Binder design against a conserved protein of the DIM6/NTAB family

A binder at this site has to cover a small nonpolar patch while making peace with the arginines around it. Nonpolar side chains gain from being shielded from water, whereas charged groups and exposed backbone need polar partners if they are to be covered. The target is a conserved protein of the DIM6/NTAB family, and the binder is an 80-residue miniprotein. All structures and binding outcomes here are computer predictions, not measurements.

Target sequence: MNKKKLNYTDCADVVTKSLRRGAFLTTKNGDKVNSMVIGWGHIGRVWELPVFIAYVRDSRYTREMLDANPEFTVNVPVNGYERNAFAICGARSGRDMDKIEAAGLTLVEPEVVSVPGIKEYPLTLECRVLYREEQDASRLPESIRSKFYSVENDDHIAYYGEIVAAYMIED

Starting binder: SEEMLKKLLKQFEKAEKEGKTDGLDKEEIKKKLKEITPDDASEIQKVFHVLRNSKLEDLKEIAEYLILVAFDQGFVGLLQ

Predicted structure:
């Protein structure tokens, strides 16, 4: 299995476009690995570093895992998607099940962080959290707040992850 | 579409309280959910919240289906 190294600027367009349908955000705590579907994110530059910003609701299992191990990977479905994996990882909680096993995902050893990637979604960003910011939805315009924060006490946390490795997984 | 989602929410909340899904037709519900659009964002969010947090397997399966509808229509971020 080969990994074709990428600069984050080489894939920023593809990453951004792919988020409209979803990508995988993977976390690890001890032996437990969890993956969730994300539809939001930012890729760019801040603090003179390449950064991916992930948004995770306070209630998600992923939030607990990032609190314990502030590293994550993002895998982008550049070759399409497996519907079952998206359904399970997008809807179920890792508190209740092993989503990696249930979704039949193939884990790939990371290059830098502790968190594996996903072979089936080969564009891989390995990230180390630099900073987190709790969103305050009450500060949003009502039109946005009413659409995305109608469930009380479940705002997103923004995780600023330095991109410490980026690559395409190849056979 | 908003009225349909409000009715479904009441059904799901009732099933959750009663601990059973005997009165739910999953295939009919899936057909109705295909008709949602991002304009229904607030109601979709409320429905998804109840479904995914339920201990009832039938409701969790409907949550999975809702993710696929969102994925196919390009608004999965609403549910994340």
């Amino acid at each position: 299995m080969n990994k074709k190294k990428l600069n984050y600027t080489d894939c920023a367009d593809v990453v951004t476009k792919s988020l409209r349908r979803g990508a995988f955000l993977t976390t690890k705590n001890g032996d437990k690995v969890n993956s969730m579907v994300i539809g939001w994110g930012h890729i760019g530059r801040v603090w003179e570093l390449p950064v991916f910003i992930a948004y995770v609701r306070d209630s998600r299992y992923t939030r607990e895992m990032l609190d314990a191990n502030p590293e994550f990977t993002v895998n982008v479905p550049v070759n399409g998607y497996e519907r079952n994996a998206f359904a399970i990882c997008g809807a179920r909680s890792g508190r209740d099940m092993d989503k990696i096993e249930a979704a039949g995902l193939t884990l790939v050893e990371p290059e830098v962080v502790s968190v594996p990637g996903i072979k089936e979604y080969p564009l891989t960003l390995e990230c180390r959290v630099l900073y987190r910011e709790e969103q305050d939805a009450s500060r949003l315009p009502e039109s946005i707040r009413s659409k995305f924060y109608s469930v009380e006490n479940d705002d997103h946390i923004a995780y600023y992850g330095e991109i410490v490795a980026a690559y395409m997984i190849e056979d | 579409s908003e009225e349909m989602l409000k009715k479904l929410l009441k059904q799901f909340e009732k099933a959750e309280k009663e601990g059973k899904t005997d009165g739910l037709d999953k295939e009919e519900i899936k057909k109705k959910l295909k008709e949602i659009t991002p304009d229904d964002a607030s109601e979709i969010q409320k429905v998804f919240h109840v479904l995914r947090n339920s201990k009832l397997e039938d409701l969790k399966e409907i949550a999975e289906y809702l993710i696929l509808v969102a994925f196919d229509q390009g608004f999965v971020g609403l549910l994340q």

The binder's third helix runs past target residues 147 to 151 and reaches R60 and A91. Its fourth helix lies along the target stretch from R83 to R92, and its tail extends toward V37 and I38. Each design makes one substitution in the reference, the best binder so far, which at first is the starting sequence.

Design 1. F48K changes a phenylalanine in the binder's third helix that rests against target A91. The predicted effect is negative. The lysine gives up that contact and sits near target R60, while binder Q45 loses its hydrogen bonds to the backbone of target K147 and F148. Trading a nonpolar contact for two neighboring positive charges probably accounts for the loss.

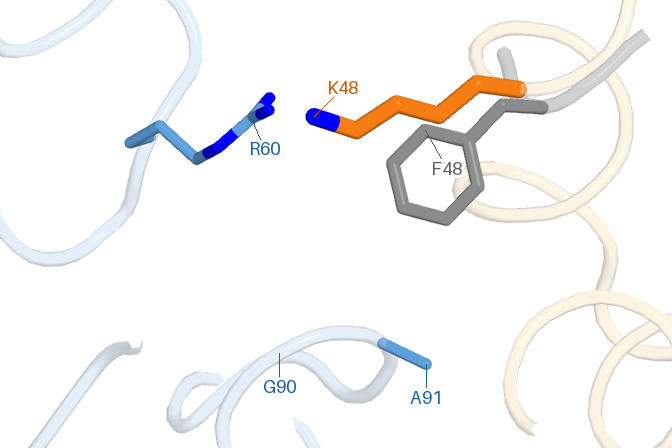
F48K beside target R60, G90 and A91, with the old side chain in gray, the new one in orange and target residues in blue. Only one of the repeated predictions is pictured each time, with dashes for its possible hydrogen bonds; the text counts only contacts that most of the models share.

Design 2. A41I enlarges a third-helix alanine that touches target K147. Here the effect on predicted binding is negative. Isoleucine reaches both K147 and F148 of the target, but binder S42 loses its backbone hydrogen bond to target S150, and binder Q45 and L78 lose contacts with F148. The branched side chain may gain its own contact by displacing its neighbors.

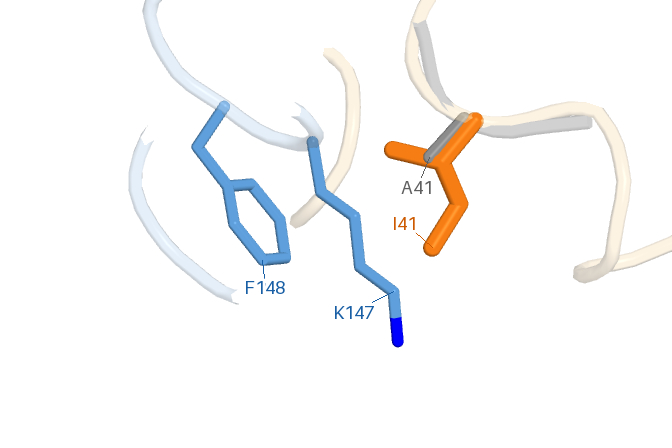
A41I with target K147 and F148.

Design 3. A63Y puts a tyrosine in the fourth helix, where alanine only grazes target A91. The predicted effect is strongly negative. Tyrosine makes no more contact than alanine did, and binder S42 and Q45 lose hydrogen bonds to target S150, K147 and F148. The local contacts do not explain so large a loss, though accommodating the ring may shift the binder.

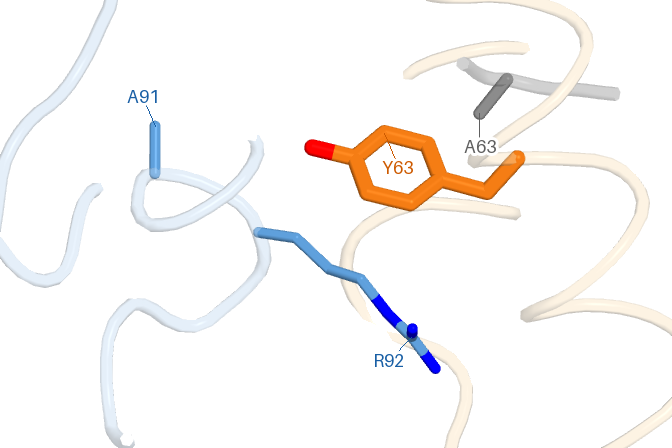
A63Y with target A91 and R92.

Design 4. A41S adds a hydroxyl group to the alanine lying against target K147. The result is a negative predicted effect. Serine still touches K147 but gains no hydrogen bond to the target, and the backbone of binder S42 and Q80 loses bonds to target S150 and H156, respectively. With isoleucine also unfavorable, this position seems to prefer a side chain that is both small and nonpolar.

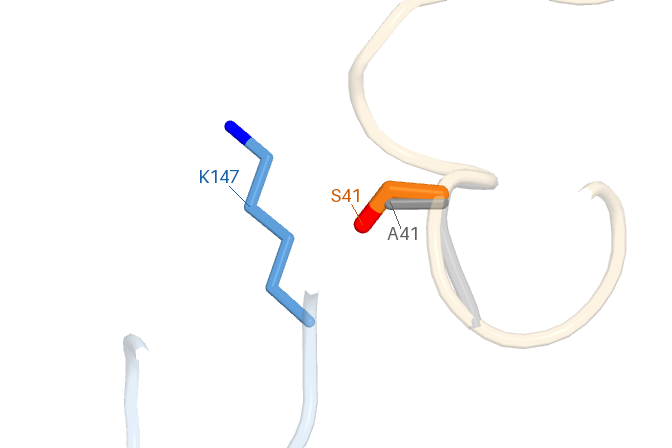
A41S with target K147.

Design 5. R52L replaces a third-helix arginine that lies against target R60, despite their like charges, and hydrogen bonds to the backbone of target A91. A large negative effect is predicted. Leucine touches both R60 and A91 and removes the charge repulsion, but its side chain cannot form a hydrogen bond. The bond to the target backbone is probably worth more than the repulsion costs.

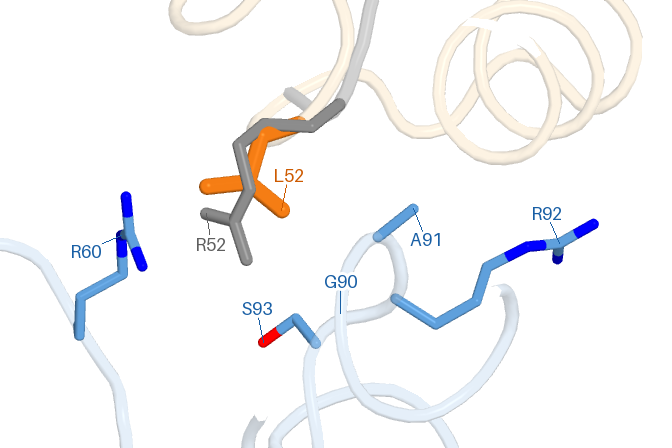
R52L with target R60, A91 and R92 and their neighbors.

Design 6. Q80G removes the side chain of the binder's terminal residue, which contacts target V37 and I38 and forms hydrogen bonds with R57, H156 and the backbone of G90. The predicted effect is neutral, and the reference stays. Glycine only brushes the target, while the backbone of binder L78 picks up a hydrogen bond to target R57. A flexible chain end may rearrange easily, so its many contacts can overstate its importance.

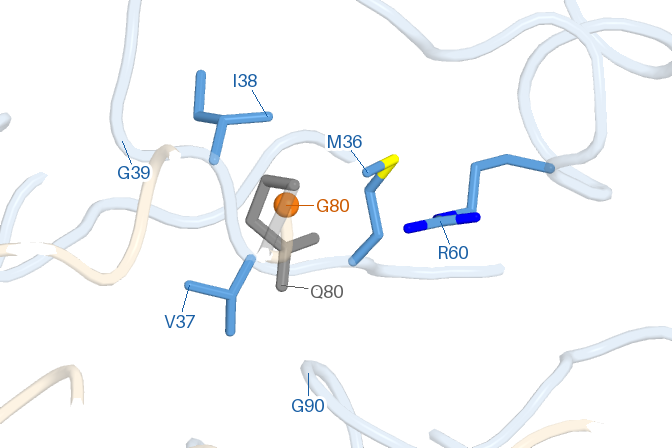
Q80G with target M36, V37, I38, G39, R60 and G90.

Design 7. F71M exchanges a fourth-helix phenylalanine that lies against target R21, Y81 and F86. The predicted effect is positive, and this design becomes the reference. Methionine keeps all those partners and adds target R83. Its flexible nonpolar chain probably fits among the aromatic rings and arginine stems better than a rigid ring does.

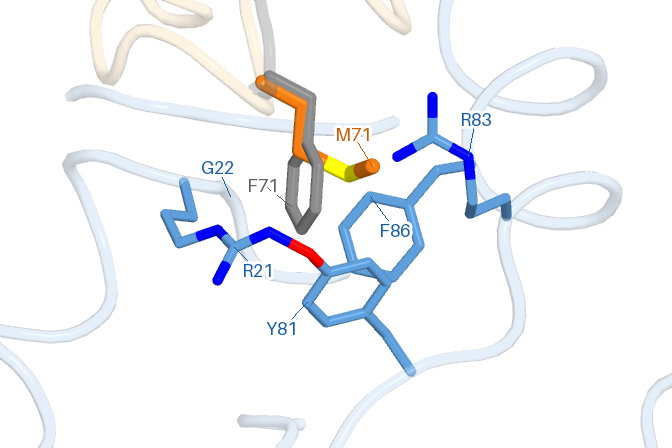
F71M among target R21, G22, Y81, R83 and F86.

Design 8. E64D shortens a fourth-helix glutamate that touches target A87 and A91 and forms a salt bridge with R92. Predicted binding is essentially unchanged, so glutamate is retained. Aspartate loses the A91 contact but preserves the bridge. The shared negative charge may matter more than length, although no uncharged residue is tested here.

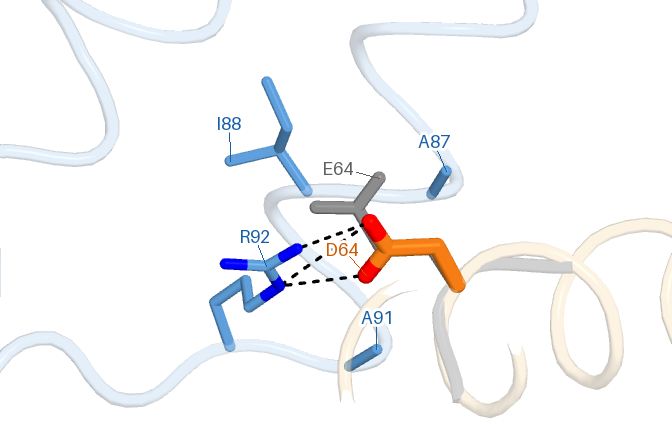
E64D with target A87, I88, A91 and R92.

Design 9. D72W replaces a fourth-helix aspartate that, in the current reference, forms salt bridges with target R21 and R83. The effect is predicted to be strongly negative. The binder's placement is too uncertain for any new contacts to be described. Losing an acid between the arginines is a plausible cause, but the bulk of tryptophan could also contribute.

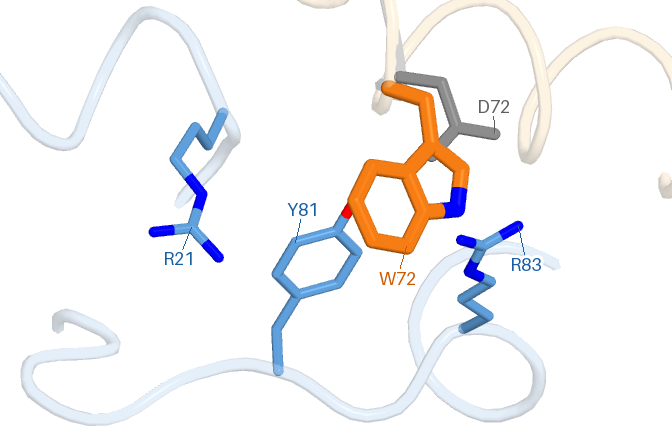
D72W with target R21, Y81 and R83.

Design 10. I67Q puts a polar side chain in place of a fourth-helix isoleucine that covers target A87, G90 and A91. The predicted effect is negligible, and the reference is kept. Glutamine still touches A87 and G90, and binder R52 gains a hydrogen bond to the backbone of target R92. Isoleucine apparently contributes little that glutamine and small adjustments nearby cannot replace.

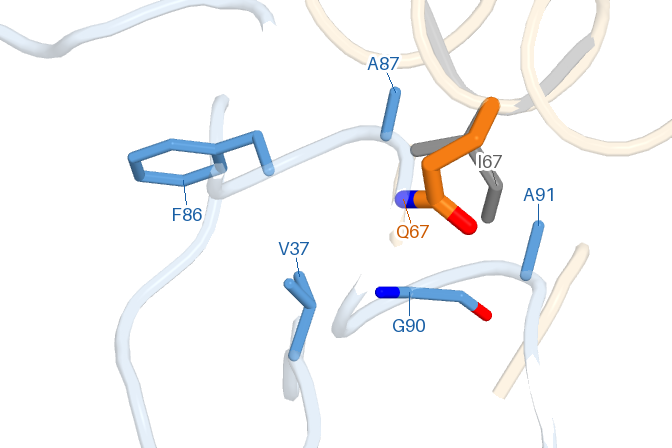
I67Q with target V37, F86, A87, G90 and A91.

Design 11. I67F puts an aromatic ring in place of that isoleucine over target A87, G90 and A91. With a positive predicted effect, this becomes the new reference, carrying both F67 and M71. The ring keeps the G90 contact and trades the alanines for target V37 and F86. Binder R52 again bonds to the backbone of target R92, but that also happens with glutamine, without a net gain. The ring's reach to larger nonpolar partners is therefore the likelier explanation.

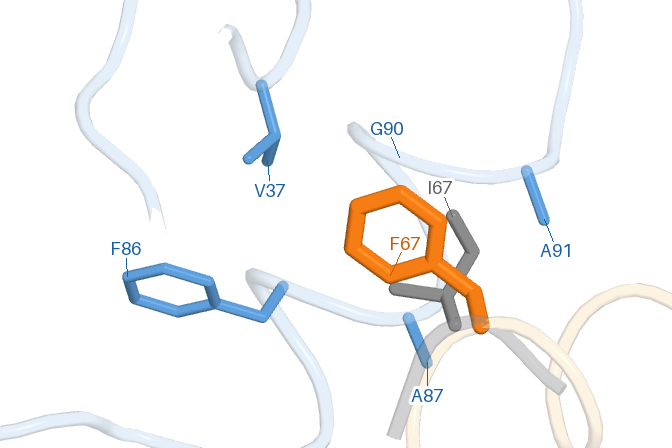
I67F with target V37, F86, A87, G90 and A91.

Design 12. P38I alters a binder loop residue that has no consistent contact with the target. The predicted effect is neutral, and proline stays. Isoleucine also makes no lasting contact, although binder Q45 gains interactions with target S150 and V151. The position probably lies too far from the interface to matter much.

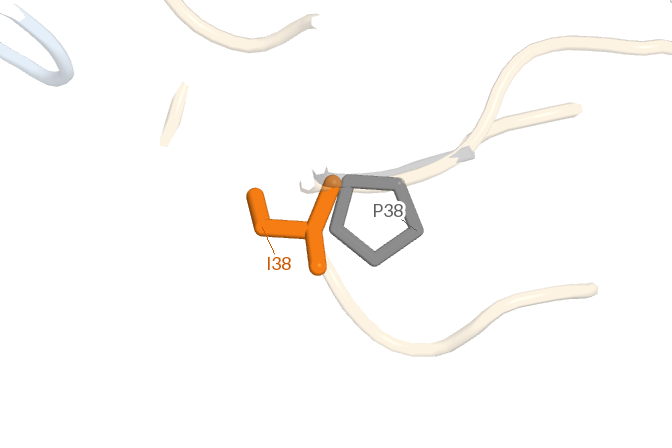
P38I, with no target residue near enough to be drawn.

Design 13. D72I replaces the aspartate, now paired with target R83, with a nonpolar residue smaller than tryptophan. The prediction is a large negative effect. Isoleucine finds no stable partner on the target, and binder M71 also loses its contact with R83. Since two differently shaped nonpolar residues both fare poorly, the missing charge is a likelier common cause than size alone.

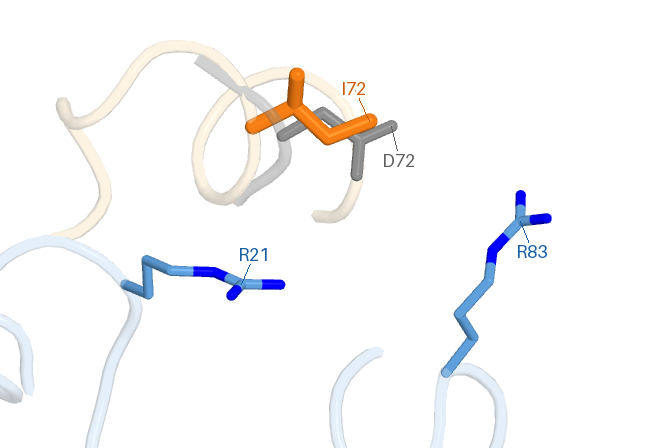
D72I with target R21 and R83.

Design 14. G74E adds an acidic side chain to a binder loop position where glycine just skims target R20. No appreciable effect is predicted, so the substitution is not carried forward. Glutamate lies against target R20 and R21 and forms salt bridges with both. Their benefit may be offset by the cost of shedding water from the charges, or of losing glycine's backbone freedom.

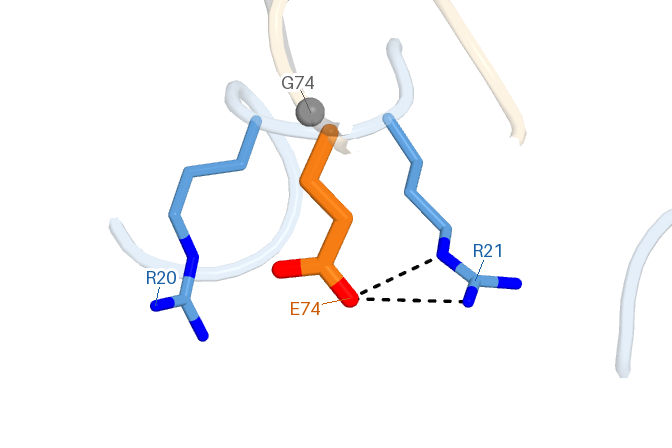
G74E with target R20 and R21.

Design 15. E43Y changes a third-helix glutamate that makes no persistent contact with the target. The predicted effect is neutral, leaving the reference in place. Tyrosine does not engage the target either, which suggests that this side of the helix faces away from the interface.

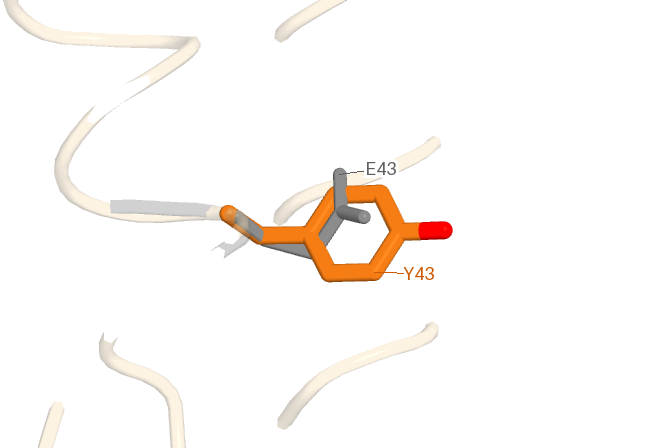
E43Y, with no target residue within drawing range.

The best binder overall is design 11, which carries F71M and I67F. Its predicted binding is much better than that of the starting sequence, and its interface is modelled with confidence.

Final binder: SEEMLKKLLKQFEKAEKEGKTDGLDKEEIKKKLKEITPDDASEIQKVFHVLRNSKLEDLKEIAEYLFLVAMDQGFVGLLQ

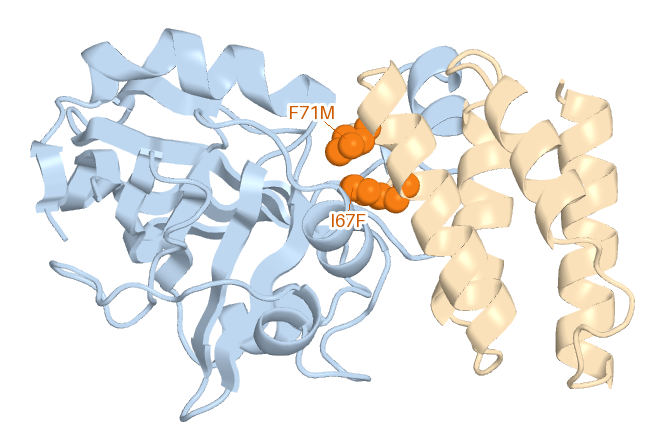
The final complex, with the target in pale blue, the binder in pale orange and the substituted side chains, F67 and M71, as orange spheres.

For this target, the predictions favor nonpolar coverage from the binder's fourth helix: an aromatic ring at position 67 reaching target V37 and F86, and a flexible methionine at 71 among target R21, Y81, R83 and F86. They favor an aspartate at binder position 72 to pair with target R83, and accept either acid at 64 opposite target R92. In the binder's third helix, they favor arginine at 52 for hydrogen bonding to the target backbone around A91, phenylalanine at 48 against A91, and alanine at 41 beside target K147. Binder positions 38, 43, 74 and 80 tolerate the substitutions tried, without predicted gain. The changes to avoid are a nonpolar residue at 52 or 72, a positive charge at 48, a bulky ring at 63, and added bulk or polarity at 41.